# Editing a minibinder against a MADF domain-containing protein

The target is a MADF domain-containing protein from Spiruromorpha.

Target sequence: MAVRNTYTERDERLMWEHVFERLQIGDEAAYKPKGLKLWEDFEATGRTNKTASSLATHFRKAMYDHIEEAKLSMEQQLYIANQLSLPLSKRQQKT

Starting binder: MAASSASEARRRLRLYRRAFRRNPKAVYRIAKAWLKRHGVDISDRDIRRMRLEEFARLLEQLLRQ

All structures and effects of edits described here are computed predictions, not measurements.

## Variant 1: Y28R/A33K

In the binder's helix 2, Y28 has no steady target contact and A33 touches target E68. With Y28R/A33K, does the predicted hold change?

Result: Yes, it improves, and this becomes the parent sequence. R28 stays off the target, while K33 keeps the E68 contact and adds a salt bridge to target E69. Charge pairing plausibly helps, though neither edit is tested alone.

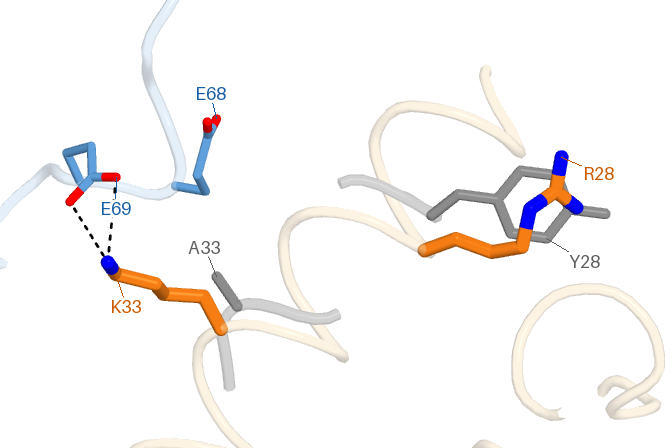
A33K and Y28R with target E68 and E69, showing old side chains in gray, new ones in orange and target residues in blue. Each close-up shows one of several predicted models, with close polar atoms joined by dashes; some don't hold up in repeat predictions, and the text doesn't count them.

## Variant 2: N23I/L63F

Binder loop residue N23 touches target L88, and L63 in helix 4 meets target M74. Does N23I/L63F improve predicted recognition?

Result: No, it worsens greatly. The binder cannot be placed reliably, so the cause is uncertain.

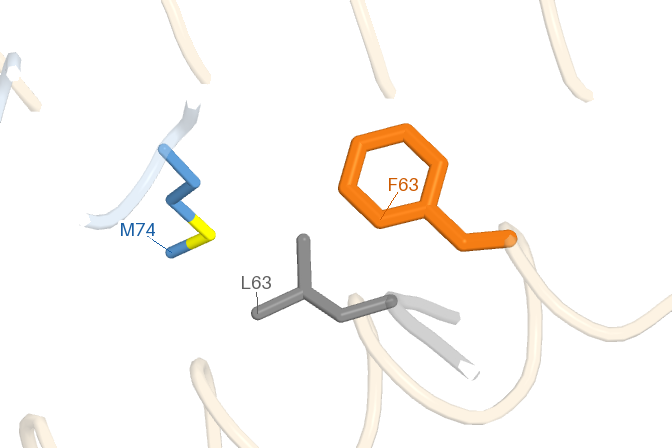
L63F beside target M74, overlaid on the parent's pose.

## Variant 3: R22L/A26W

Binder R22 in helix 1 grazes target N82, and A26 in helix 2 grazes target A81. Would predicted binding suffer with R22L/A26W?

Result: Yes, severely, and no dependable pose emerges. Tryptophan may be too large for the alanine's space.

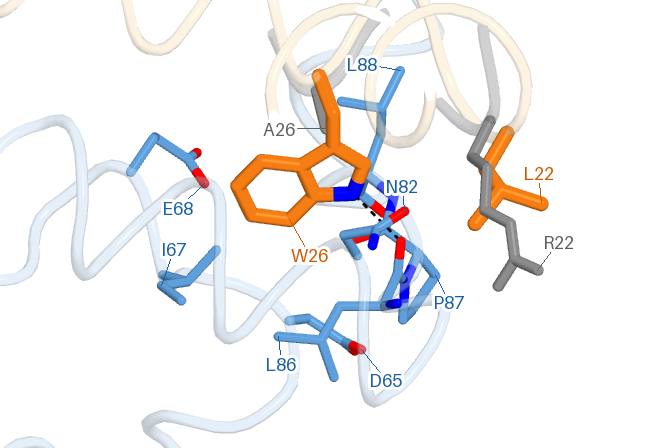
A26W and R22L with target residues including I67, E68, N82 and L86.

## Variant 4: Y16F/V27G

Binder Y16 in helix 1 and V27 in helix 2 both rest against target L78. Does Y16F/V27G do anything to predicted binding?

Result: Yes, it weakens sharply, leaving the pose uncertain. Glycine removes a hydrophobic side chain and may loosen the helix.

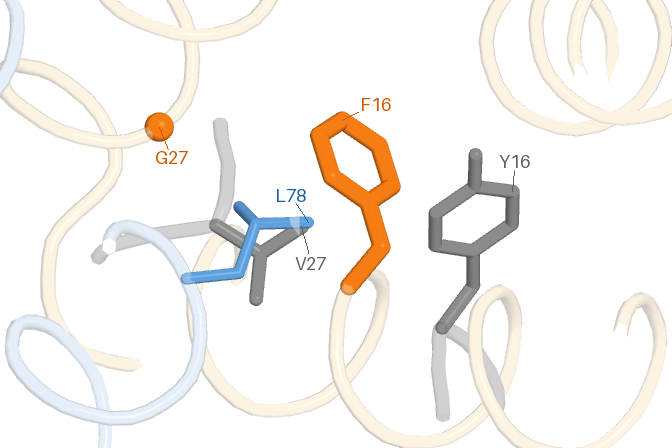
Y16F and V27G around target L78.

## Variant 5: L15I/R29I

Binder L15 in helix 1 contacts target L78 and Y79. R29 in helix 2 forms a salt bridge with target E68 and a hydrogen bond to target D65's backbone. Would L15I/R29I be a predicted upgrade?

Result: No, a downgrade, without a trustworthy pose. Isoleucine cannot make arginine's polar bonds, which may contribute.

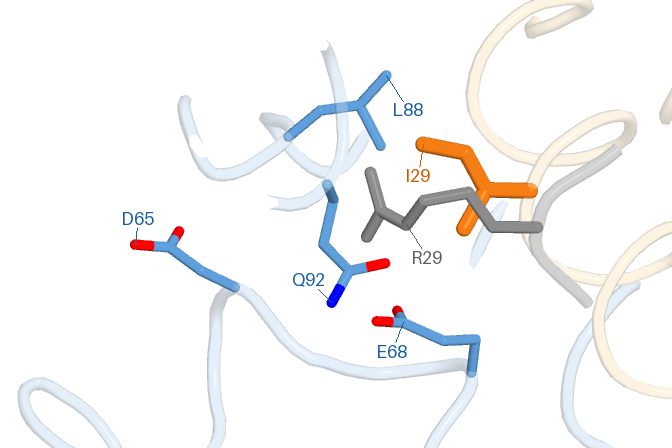
R29I with target D65, E68, L88 and Q92.

## Variant 6: R22W/L59K

Binder R22 brushes target N82, and L59 in helix 4 touches target M74. With R22W/L59K, does the modelled hold change?

Result: Not really, so the parent sequence stays. W22 lies against target A81, N82 and S85, and K59 keeps M74 while pairing with target E75. However, the pose shifts and binder R12 loses its E75 salt bridge, so gains and losses may cancel.

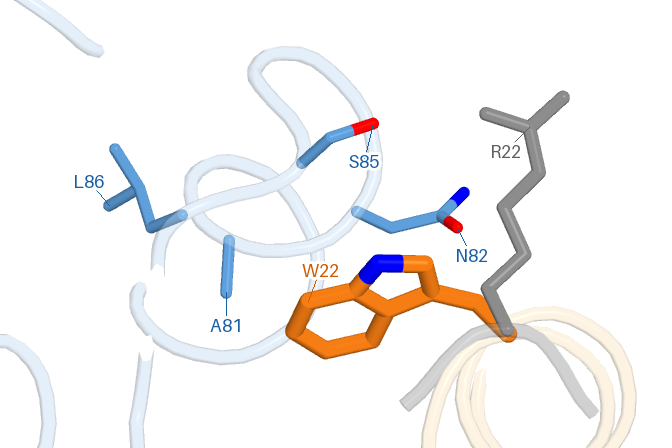
R22W with target A81, N82, S85 and L86.

## Variant 7: A19Q/K33Y

Binder A19 in helix 1 lightly touches target L78 and N82, while K33 contacts target E68 and pairs with E69. Does A19Q/K33Y improve predicted recognition?

Result: No, it worsens, and the binder's placement is unclear. Lost charge pairing or crowding by glutamine could be responsible.

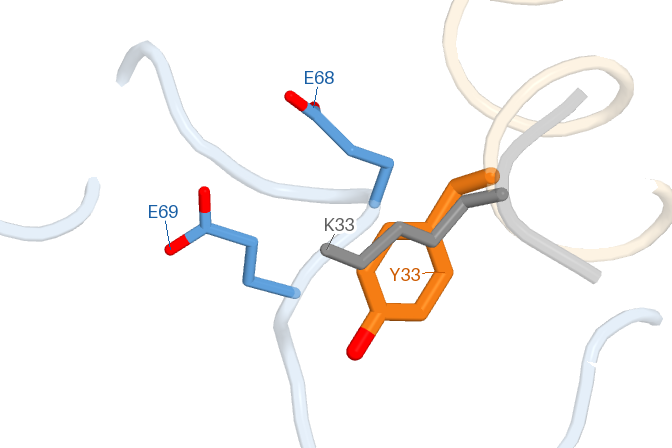
K33Y beside target E68 and E69.

## Variant 8: R12Y/A26F

Binder R12 in helix 1 forms a salt bridge with target E75, and A26 just reaches target A81. Would predicted binding suffer with R12Y/A26F?

Result: Yes, badly, with no reliable pose. A large ring at 26 again accompanies a steep decline, hinting at limited room, though R12Y may contribute.

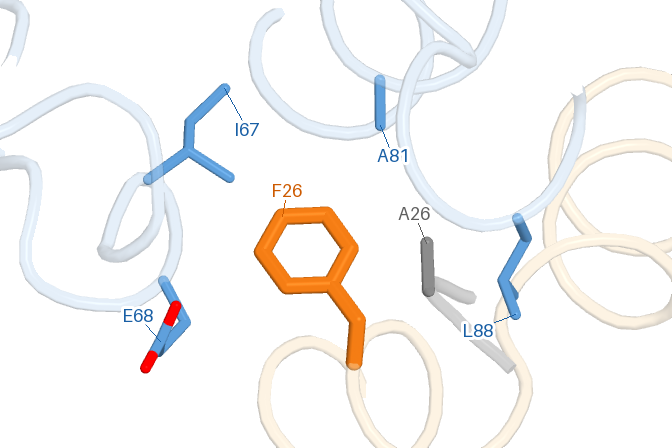
A26F with target I67, E68, A81 and L88.

## Variant 9: L15E/K33L

Binder L15 sits against target L78 and Y79, and K33 pairs with target E69. Does L15E/K33L affect predicted binding at all?

Result: Yes, it weakens greatly, and the pose is unresolved. Both edits look mismatched, putting charge against hydrophobic residues and a hydrocarbon against acidic ones.

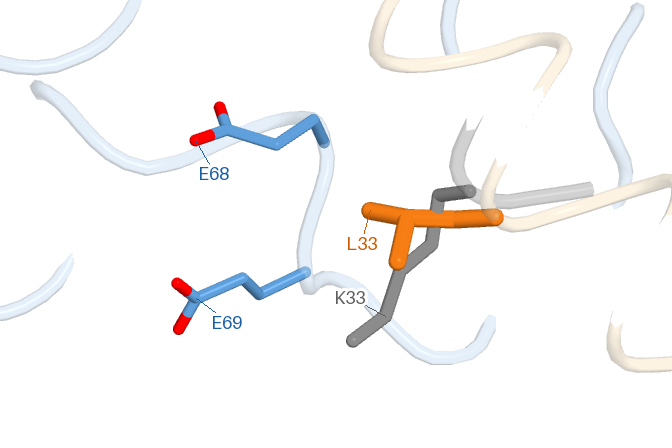
K33L beside target E68 and E69.

## Variant 10: N23S/I30T

Binder N23 touches target L88, while I30 in helix 2 nestles among target I67, E68, Q77 and L78. Would N23S/I30T be a predicted upgrade?

Result: No, a large downgrade, with no convincing placement. Smaller, polar threonine probably fills this partly hydrophobic site poorly, although N23S cannot be excluded.

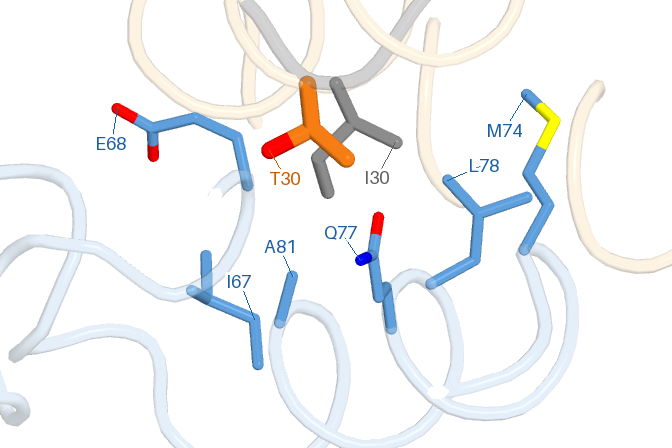
I30T overlaid on the parent's pose, with target residues including I67, Q77 and L78.

## Variant 11: Y16F/F55L

Binder Y16 leans on target L78, and F55 in helix 4 has no lasting target contact. With Y16F/F55L, does the predicted hold change?

Result: Yes, it improves greatly, making this the parent sequence. F16 still meets L78 and L55 stays off the target, so the contacts do not explain the gain. Since F16 is tolerated here, V27G becomes the likelier cause of variant 4's decline.

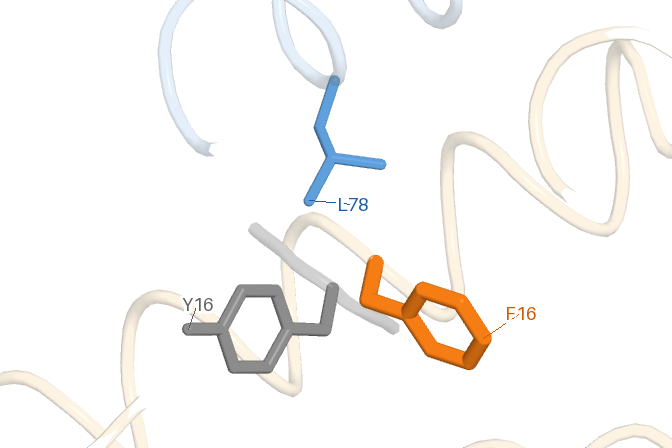
Y16F beside target L78.

## Variant 12: R29M/L59N

Binder R29 bonds with target E68 and the D65 backbone, while L59 now only skims target M74. Does R29M/L59N improve predicted recognition?

Result: No, it worsens. N59 touches M74 and M29 touches E68, but arginine's salt bridge and hydrogen bond are gone. Their loss may matter, as variant 5 also suggests.

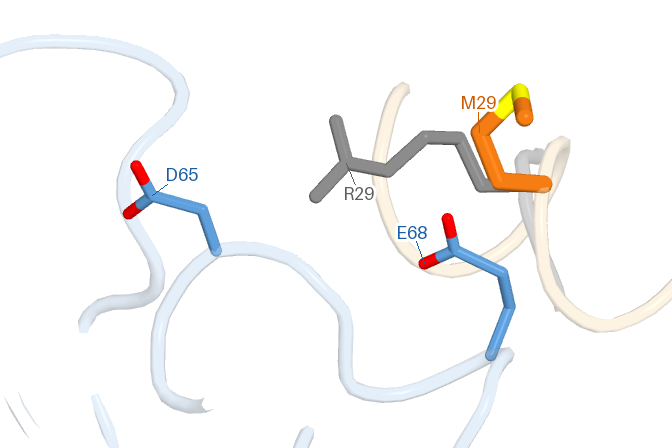
R29M with target D65 and E68.

## Variant 13: K33R/L59R

Binder K33 pairs with target E69, and L59 skims target M74. Would predicted binding suffer with K33R/L59R?

Result: Yes, it would. R33 touches target E68 but loses E69 and approaches the like-charged target K71. R59 contacts M74 and pairs with target E75, while binder R11 and R12 lose their bridges there. Positive charge apparently needs the right placement too.

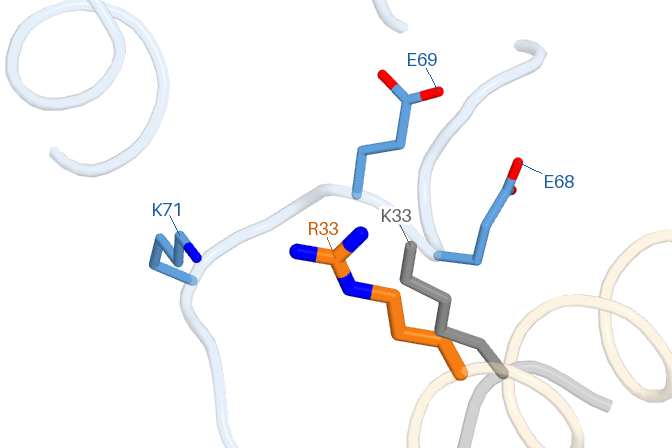
K33R with target E68, E69 and K71.

## Variant 14: A19S/R29P

Binder A19 contacts target L78 and N82, and R29 bonds with target D65 and E68. Does A19S/R29P do anything to predicted binding?

Result: Yes, it weakens sharply. S19 gains a hydrogen bond to L78's backbone, but P29 merely touches E68, and binder W34 loses its hydrogen bond to target Q77. Proline may distort helix 2 as well as removing arginine's bonds.

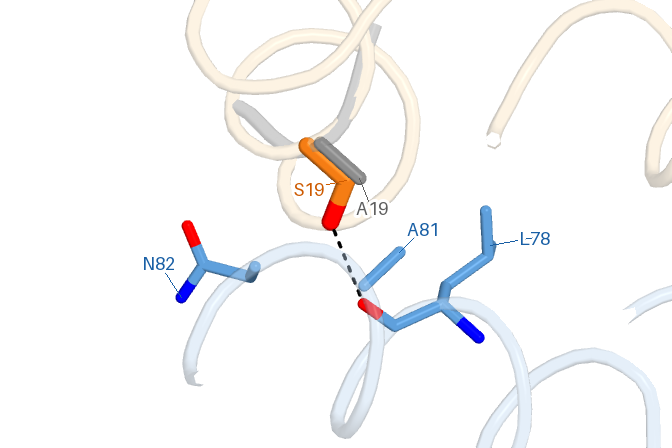
A19S with target L78, A81 and N82.

## Variant 15: R12V/R18E

In the binder's helix 1, R12 pairs with target E75 and R18 grazes target N82. Would R12V/R18E be a predicted upgrade?

Result: Yes, an upgrade, and it becomes the parent sequence. V12 keeps contact with E75, and E18 settles against N82. The lost salt bridge seems dispensable, perhaps because binder R11 also pairs with E75. Which edit helps remains unknown.

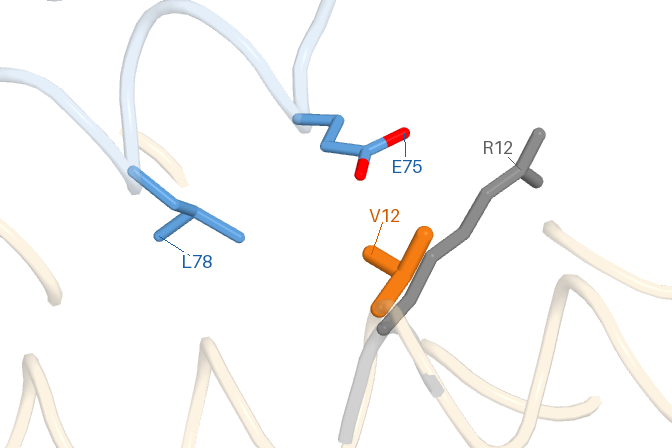
R12V with target E75 and L78.

## Variant 16: R11E/L15R

Binder R11 in helix 1 pairs with target E75, while L15 spans target E75, L78, Y79 and N82. With R11E/L15R, does the modelled hold change?

Result: Yes, it loosens. E11 has no stable target contact, and R15 only brushes E75. Losing both the salt bridge and leucine's broad contact is the likely reason.

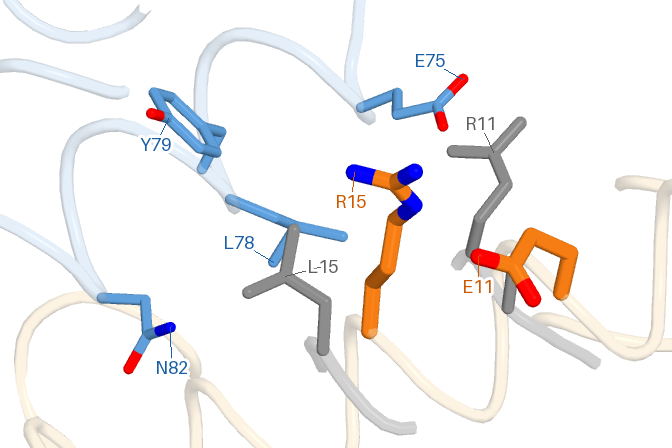
L15R and R11E with target E75, L78, Y79 and N82.

## Variant 17: A19R/A26L

Binder A19 touches target N82, and A26 grazes target I67. Does A19R/A26L improve predicted recognition?

Result: No, it worsens greatly. L26 presses against I67, and R19 hydrogen-bonds to the backbone of target A81 and N82. Yet binder F16 leaves target L78, E18 leaves N82, and N23 loses its hydrogen bond to target S85. The larger side chains may displace their neighbours.

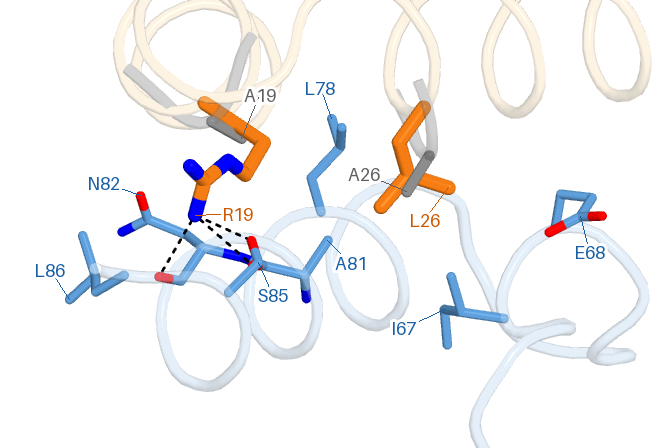
A19R and A26L with target residues including I67, A81, N82 and S85.

## What this target wants from a binder

The best design is variant 15, carrying R12V/Y16F/R18E/Y28R/A33K/F55L. Its interface is confidently modelled, and it is predicted to bind far better than the starting binder.

Final binder: MAASSASEARRVLRLFREAFRRNPKAVRRIAKKWLKRHGVDISDRDIRRMRLEELARLLEQLLRQ

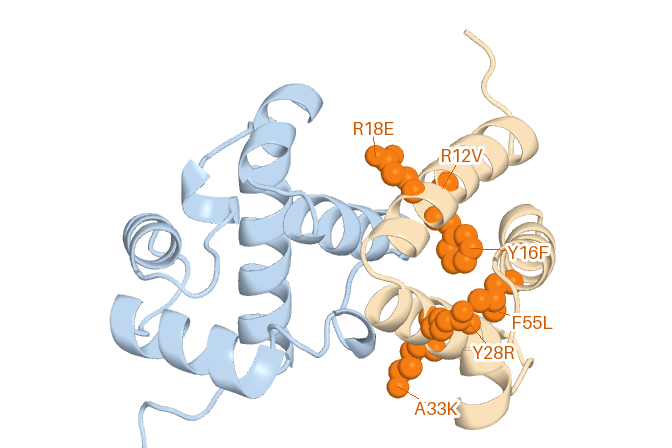
The final complex, with the target pale blue, the binder pale orange and the changed side chains as orange spheres.

Because edits come in pairs, preferences at single positions are inferences. The predictions favor a hydrophobic centre, with binder L15, F16, V27 and I30 around target L78, and W34 and L59 against target M74. Binder W34 also hydrogen-bonds to target Q77, and N23 to target S85.

At the acidic edges, they favor well-placed positive side chains: binder R11 for target E75, R29 for E68 and the D65 backbone, and K33 for E69. Position 12 can do without a charge.

They also favor keeping alanine at binder positions 19 and 26, and avoiding bulk there, charge at 15, a polar residue at 30, and glycine or proline in helix 2. New contacts can cost existing ones, so each edit is best judged across the whole interface.